The target was the RRM domain of nucleolin from Mesocricetus auratus: FNLFIGNLNPNKSVAELKVAISEPFAKNDLAVVDVRTGTNRKFGYVDFESAEDLEKALELTGLKVFGNEIKLEKPKG

The starting antibody Fv, with residues numbered sequentially along each chain, was: VH: QVQLVQSGAEVKKPGASVKVSCKASGYTSISYFIHWVRQAPGQGLEWMGRILLLVSYPKYAPRLQDRVTMTRDTSTSTVYMELSSLRSEDTAVYYCARNSRKYRGLGYWGQGTTVTVSS VL: DVVMTQSPLSLPVTLGQPASISCKSSQSLVNIVGNNDLNWFQQRPGQSPRRLIYEASNRVSGVPDRFSGSGSGTDFTLKISRVEAEDVGVYYCMQDLQKPLTFGQGTRLEIK

Predicted structure:
Amino acid sequence: FNLFIGNLNPNKSVAELKVAISEPFAKNDLAVVDVRTGTNRKFGYVDFESAEDLEKALELTGLKVFGNEIKLEKPKG
Amino acid sequence: QVQLVQSGAEVKKPGASVKVSCKASGYTSISYFIHWVRQAPGQGLEWMGRILLLVSYPKYAPRLQDRVTMTRDTSTSTVYMELSSLRSEDTAVYYCARNSRKYRGLGYWGQGTTVTVSS
Amino acid sequence: DVVMTQSPLSLPVTLGQPASISCKSSQSLVNIVGNNDLNWFQQRPGQSPRRLIYEASNRVSGVPDRFSGSGSGTDFTLKISRVEAEDVGVYYCMQDLQKPLTFGQGTRLEIK
Repeated sequence: FNLFIGNLNPNKSVAELKVAISEPFAKNDLAVVDVRTGTNRKFGYVDFESAEDLEKALELTGLKVFGNEIKLEKPKG
Repeated sequence: QVQLVQSGAEVKKPGASVKVSCKASGYTSISYFIHWVRQAPGQGLEWMGRILLLVSYPKYAPRLQDRVTMTRDTSTSTVYMELSSLRSEDTAVYYCARNSRKYRGLGYWGQGTTVTVSS
Repeated sequence: DVVMTQSPLSLPVTLGQPASISCKSSQSLVNIVGNNDLNWFQQRPGQSPRRLIYEASNRVSGVPDRFSGSGSGTDFTLKISRVEAEDVGVYYCMQDLQKPLTFGQGTRLEIK
């Protein structure tokens, strides 16, 4: 169960991004079980525990990570 | 193998506090909820709350929220549950549990910690 | 809070015979993707609980296929097609649609 996440800060490590991305979802009772980034760390994929949690995550707006408002989308298939 | 190992049995007097630990097997996937569930002798199961190991966001059952505190130590992969102002009805086995790989919630359970509150 | 009501609370069964446990919720457990947020647990004497079923009907890996879950909305059933001696214990339903998570009262399964 994954979503595309865009507008990440490329100057942060994967470990820093994982913690920072997990916080806004945890506030909304959603556990991020993994984060994987693209080669330049401007985007990545976020894994959730279930399809229900994935759909709840898509309903969230205005989430910020290191000052950037992140974009969440279903992966193109 | 996923394991949750809890601290040992406790005997307390009314009005005291108890702090129970739950150590996850020393593995790497740190973004999961640890839940606490208790069971009084001969009784059913009561969910007490949960905390995220990675980023300390506890949520408590409303019935207990004034007396329960959950904390974590990510360096040791350990979660703590503290219950204050103990009463005799708090005598129970306290379990920690976490999600399984395929579905959220209470997939793996600790062995339980018996807490006895007596005068 | 969502109230979970199990019946029967005590279930004596002859070895090799079927058993059926009912669980009713005070409100629908259908989530936003159309699944039912209903779980079944088994607690054998002296042991921690063990999850048998998630999302009303999905068997956890390693759970024998004699266990099956069914139901939707507010009415759910756990069935054991042929009870074995190792099935003795207390069975709980639990909803995880909303917090607090809530359990049924439990059904004690015994061999008569």

Every structure and binding outcome here came from computation, not measurement.

## Design 1: VH 54

We began with VH Leu54Met, at a CDR-H2 leucine resting against target Val19. Predicted affinity was essentially unchanged, so the starting Fv remained our baseline. Methionine touched the same valine, suggesting that either hydrophobic side chain could serve.

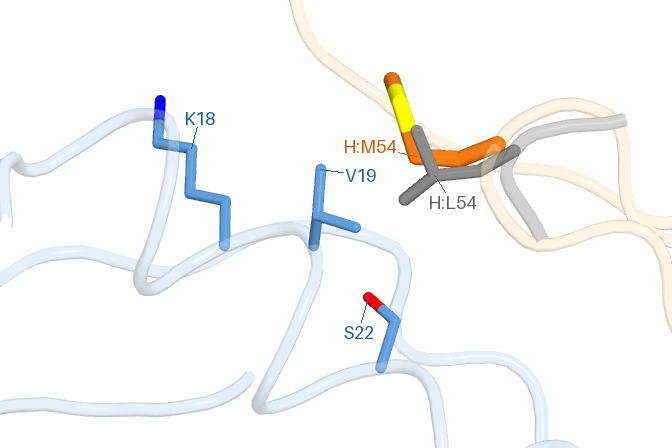
VH Leu54Met, with the old side chain gray, the new one orange, and target Lys18, Val19 and Ser22 blue. In every panel, a dashed line is a polar contact in that particular model; the discussion ignores those that don't recur across predictions.

## Design 2: VL 33

Next came VL Val33Phe in CDR-L1, where valine lay against Ala51, Glu52 and Glu55 on a target helix. This swap was expected to hurt. No reliable pose emerged, so crowding by the ring was only a guess.

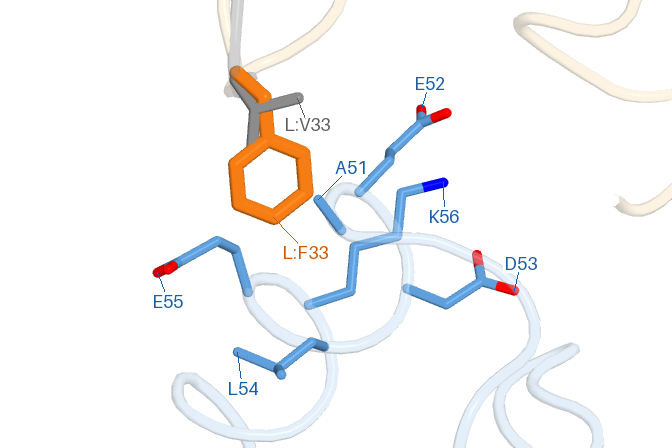
VL Val33Phe, overlaid on the baseline pose, near target Ala51, Glu52 and Glu55.

## Design 3: three loops

Here VH Ser29Pro, VH Lys102Gly and VL Asp37Asn arrived together. The CDR-H1 serine had grazed target Val33, the CDR-H3 lysine had grazed target Glu49, and the CDR-L1 aspartate had sat near target Glu52.

Predicted affinity increased, giving us a new baseline. VL Asn37 hydrogen-bonded to target Glu52, and VH Arg101 gained a salt bridge to target Asp47. Relieving repulsion between two acids plausibly contributed, though no swap was isolated.

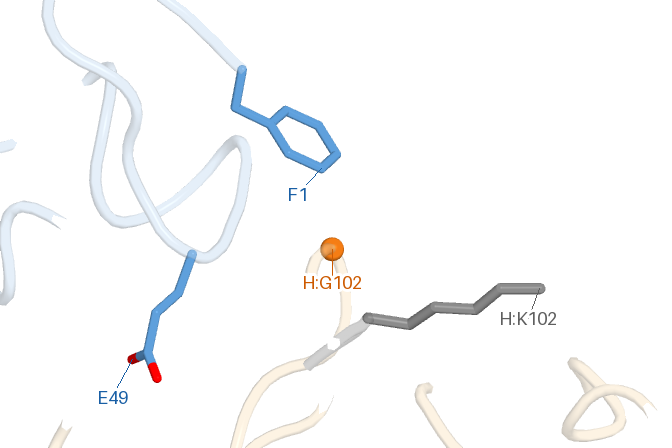
VH Lys102Gly beside target Phe1 and Glu49.

## Design 4: CDR-H2 and CDR-H3

This design combined VH Tyr57His, Gly102Asp and Arg104Glu. On the target, the tyrosine had touched Ala26 and Lys27, the glycine had brushed Glu49, and the arginine had formed salt bridges with Glu52 and Asp53, close to Lys56.

Predicted affinity decreased sharply. The binder could not be placed with confidence, but two new acids facing an acidic patch were a likely cause.

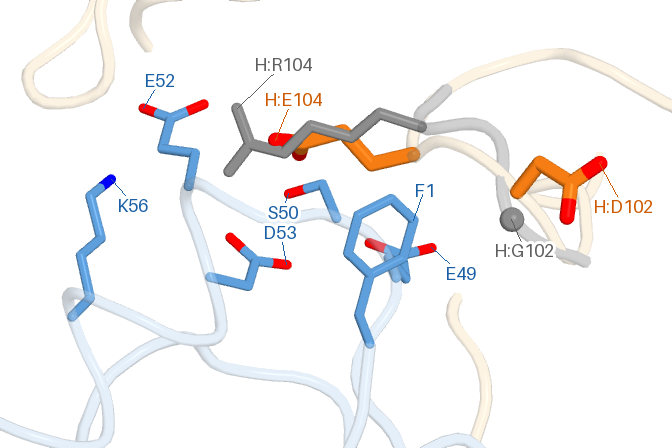
VH Arg104Glu and Gly102Asp, overlaid on the baseline pose, near target Glu49, Glu52 and Asp53.

## Design 5: VL 37

VL Asn37His replaced the asparagine hydrogen-bonded to target Glu52. The result was a decrease in predicted affinity. Histidine kept that bond, but VL Ile32 lost contact with target Lys56, perhaps because the ring nudged the loop.

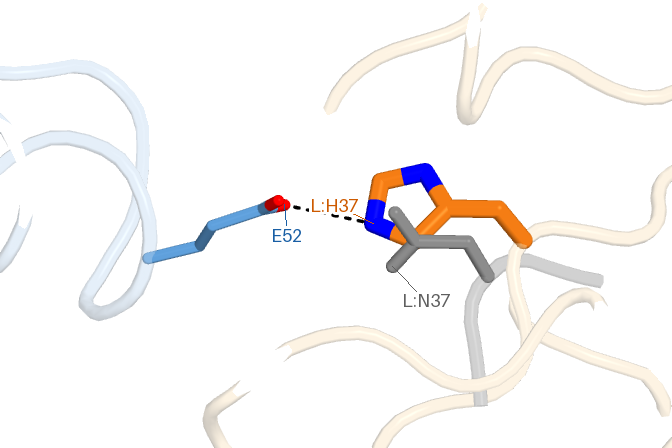
VL Asn37His beside target Glu52.

## Design 6: CDR-H2 and CDR-L3

Two leucines changed in VH Leu52Asp and VL Leu97Val. The first had leaned on target Ala26 and Ala31, while the second had scarcely reached target Glu52.

The pair was expected to help and joined the baseline. VH Asp52 still touched target Ala26, which gained a contact from VH Phe33 and a hydrogen bond to its backbone from VH Arg50. VH Ile30 also bonded to target Val33, backbone to backbone. The heavy chain may have settled more snugly, through either swap or both.

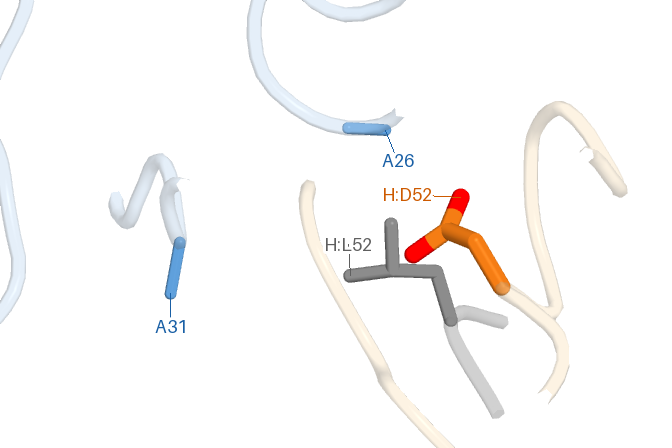
VH Leu52Asp beside target Ala26 and Ala31.

## Design 7: VH 29

VH Pro29Leu changed a proline that by now rested on target Val33. Predicted affinity decreased. Leucine only skimmed that valine, and although contacts shifted elsewhere too, proline's rigidity may have held CDR-H1 in a useful shape.

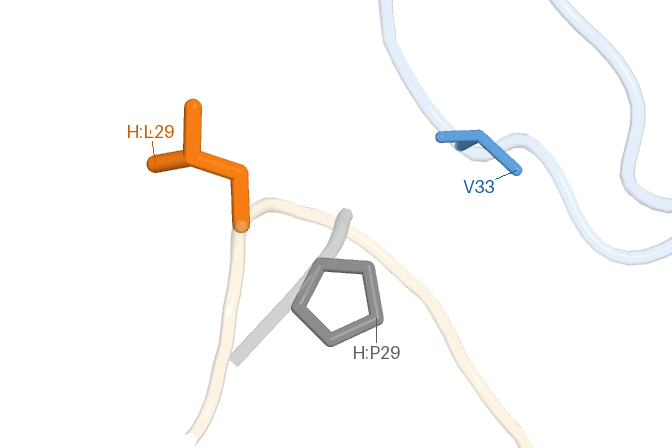
VH Pro29Leu beside target Val33.

## Design 8: VH 31 and 54

Then we had VH Ser31Gly with VH Leu54Val. The serine had touched target Ala31 and Val32, hydrogen-bonding to the latter's backbone, and the leucine had touched target Val19.

Together they were expected to hurt. Glycine retained only the bond between backbones, while valine still reached target Val19. Losing serine's side chain could explain this, but the shorter valine might have shared the blame.

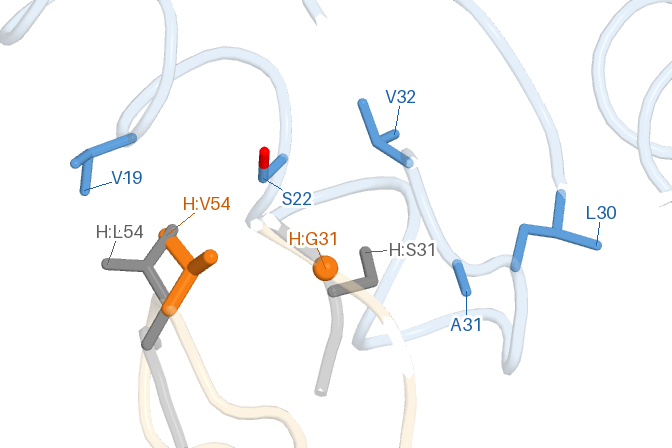
VH Ser31Gly and Leu54Val near target Val19, Ala31 and Val32.

## Design 9: VL 32

Back in CDR-L1, VL Ile32Asp replaced an isoleucine lying against target Glu55 and Lys56. A large decrease in predicted affinity followed. Aspartate sat near target Glu59, and VL Glu55 approached target Glu52. Packing had apparently been traded for repulsion.

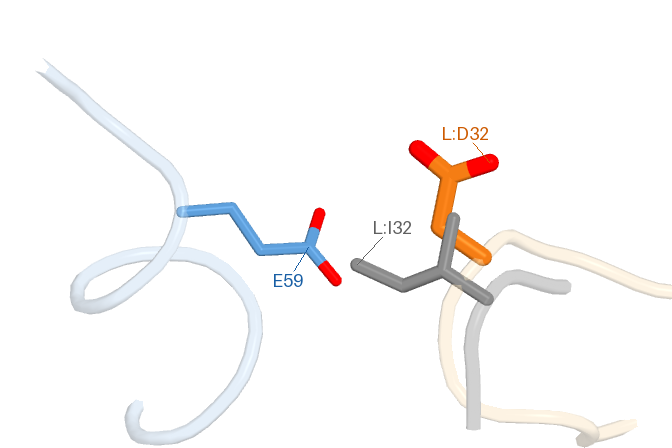
VL Ile32Asp near target Glu59, with the baseline binder overlaid on the new pose.

## Design 10: three hydrophobic swaps

VH Phe33Trp, VH Leu54Ile and VL Val30Leu came as a set. The phenylalanine had covered target Ala26, Asp29, Leu30 and Ala31, the leucine had met target Val19, and the valine had lacked a consistent partner.

These were expected to hurt badly. Isoleucine kept its contact, but VH Trp33 and Asp52 both lost target Ala26. Tryptophan may have been too bulky, though such modest changes did not fully explain the drop.

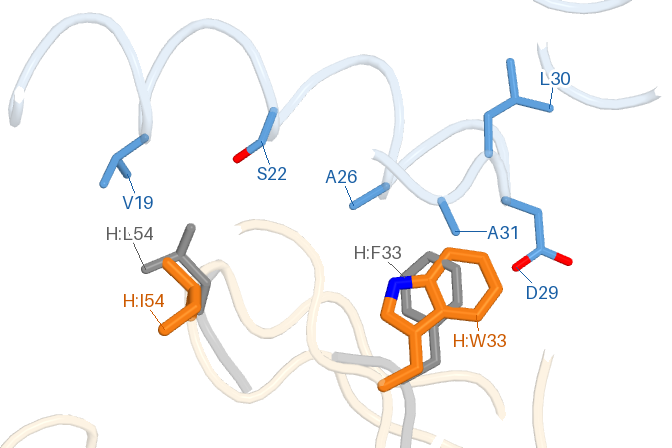
VH Phe33Trp and Leu54Ile near target Val19, Ala26, Asp29, Leu30 and Ala31.

## Design 11: VH 31

VH Ser31Met revisited the serine that touched target Ala31 and hydrogen-bonded to target Val32. Predicted affinity increased, and this became the baseline.

Methionine kept the bond between backbones and spread across target Ser22, Phe25, Ala26 and Val32. Nearby, VH Ile30 gained a backbone hydrogen bond with target Val32, and VH Tyr27 bonded to target Glu49. The long, flexible side chain probably buried enough surface to outweigh the lost hydroxyl.

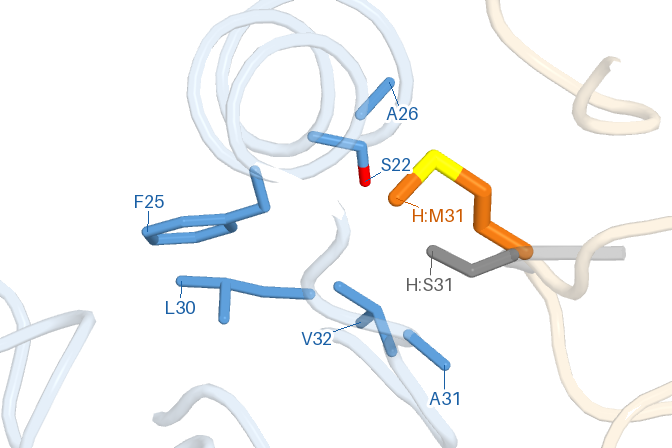
VH Ser31Met among target Ser22, Phe25, Ala26 and Val32.

## Design 12: VL 31

With VL Asn31Arg, a positive charge replaced an amide that touched and hydrogen-bonded to target Glu52. The swap was expected to hurt. Arginine ended up near target Lys56, and VL Ile32 and Val33 lost some helix contacts. Its length and charge likely suited this spot poorly, despite the surrounding acids.

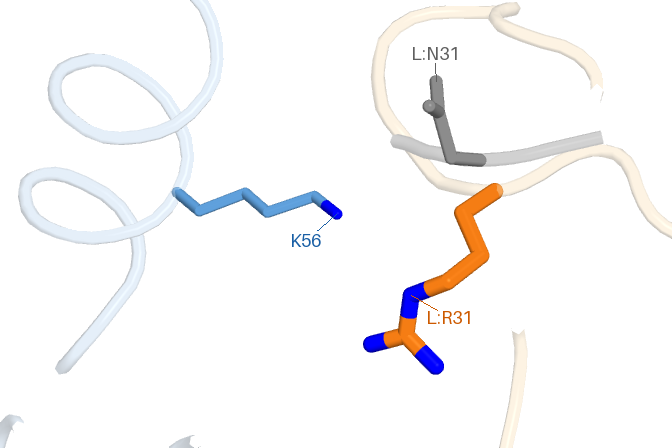
VL Asn31Arg near target Lys56, with the baseline binder overlaid on the new pose.

## Design 13: VH 101

VH Arg101Asn altered a CDR-H3 arginine that, in this baseline, merely brushed target Glu49. Predicted affinity decreased. Asparagine brushed it too, but VH Tyr27 lost its hydrogen bond there. Arginine may have offered longer-range attraction or indirect support.

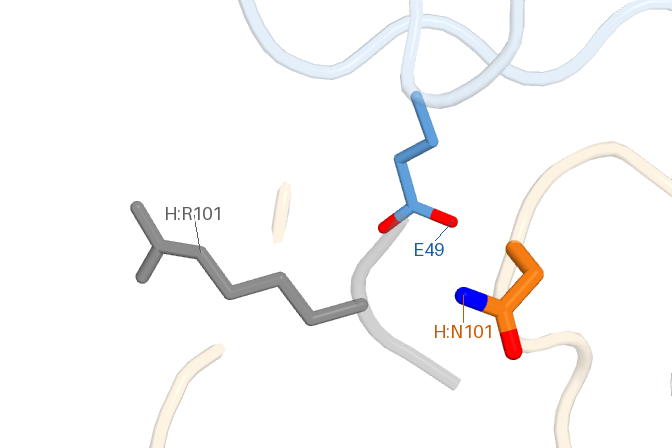
VH Arg101Asn near target Glu49, with the baseline binder overlaid on the new pose.

## Design 14: across the VH loops

Next were VH Pro29Ser, Tyr57Leu and Arg104Gly. On the target, proline had touched Val33, tyrosine had touched Lys27, and arginine had engaged Glu52, Asp53 and the Asp29 backbone.

The combination decreased predicted affinity. Serine hydrogen-bonded to target Glu49 and leucine retained target Lys27, but glycine made no lasting contact. The missing salt bridges were the natural suspect, although the swaps could not be separated.

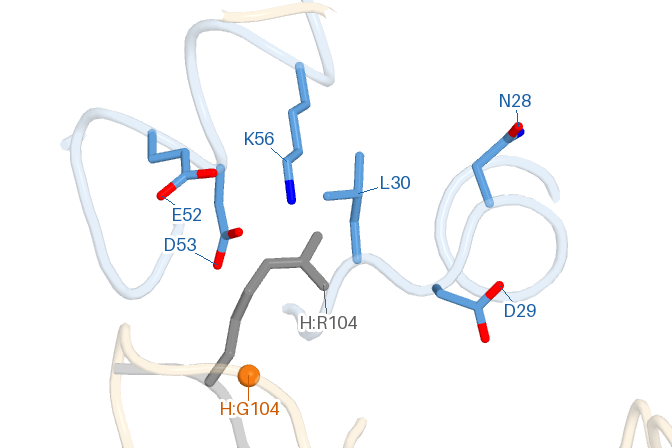
VH Arg104Gly near target Asp29, Glu52 and Asp53.

## Design 15: VH 33

VH Phe33Tyr added a hydroxyl to the ring covering target Ala26, Asp29, Leu30 and Ala31. It was expected to hurt. Tyrosine hydrogen-bonded to the target backbone at Phe25 and Leu30, yet lost Ala26 and Ala31, while VH Ile30 lost its bond to target Val32. The new bonds apparently did not repay the disturbed fit.

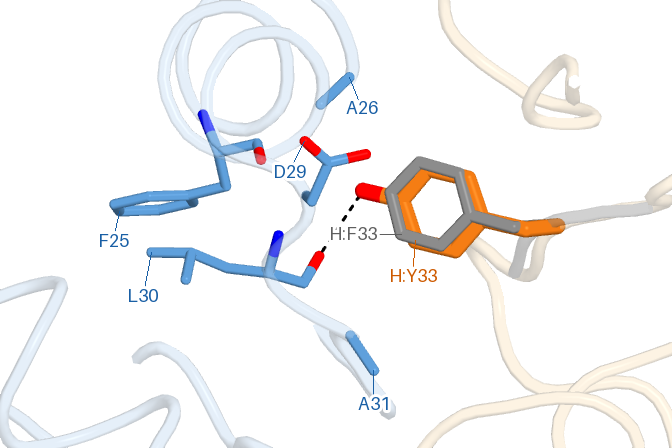
VH Phe33Tyr among target Phe25, Ala26, Asp29, Leu30 and Ala31.

## What the predictions favored

That left design 11 as the best, with predicted affinity far above the start. It carried VH Ser29Pro, Ser31Met, Leu52Asp and Lys102Gly, plus VL Asp37Asn and Leu97Val: VH: QVQLVQSGAEVKKPGASVKVSCKASGYTPIMYFIHWVRQAPGQGLEWMGRIDLLVSYPKYAPRLQDRVTMTRDTSTSTVYMELSSLRSEDTAVYYCARNSRGYRGLGYWGQGTTVTVSS VL: DVVMTQSPLSLPVTLGQPASISCKSSQSLVNIVGNNNLNWFQQRPGQSPRRLIYEASNRVSGVPDRFSGSGSGTDFTLKISRVEAEDVGVYYCMQDVQKPLTFGQGTRLEIK

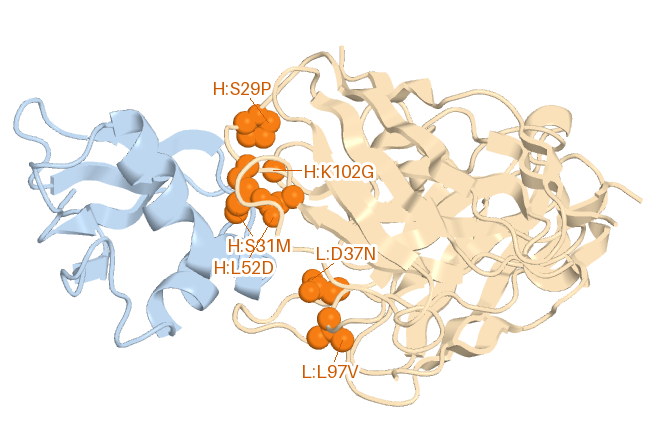
The final complex, with the target pale blue, the binder pale orange and changed side chains as orange spheres.

So what did this target want? In CDR-H1, the predictions favored backbone pairing with target Val32 and Val33, surrounded by nonpolar side chains: rigid VH Pro29, long VH Met31 and the plain ring of VH Phe33. Against target Val19, VH position 54 accepted leucine or methionine.

The target's acids were met by bases or amides. VH Arg50, VH Lys59 and VL Lys99 paired with target Asp29, and VH Arg104 with target Glu52 and Asp53. VH position 101 preferred arginine to asparagine. In CDR-L1, neutral residues fared best, with VL Asn31 and Asn37 bonding to target Glu52 while VL Ile32 and Val33 lay along the helix.

The predictions argued against acids facing that acidic helix, bulkier residues in CDR-L1, and extra hydrogen bonds bought at the expense of packing.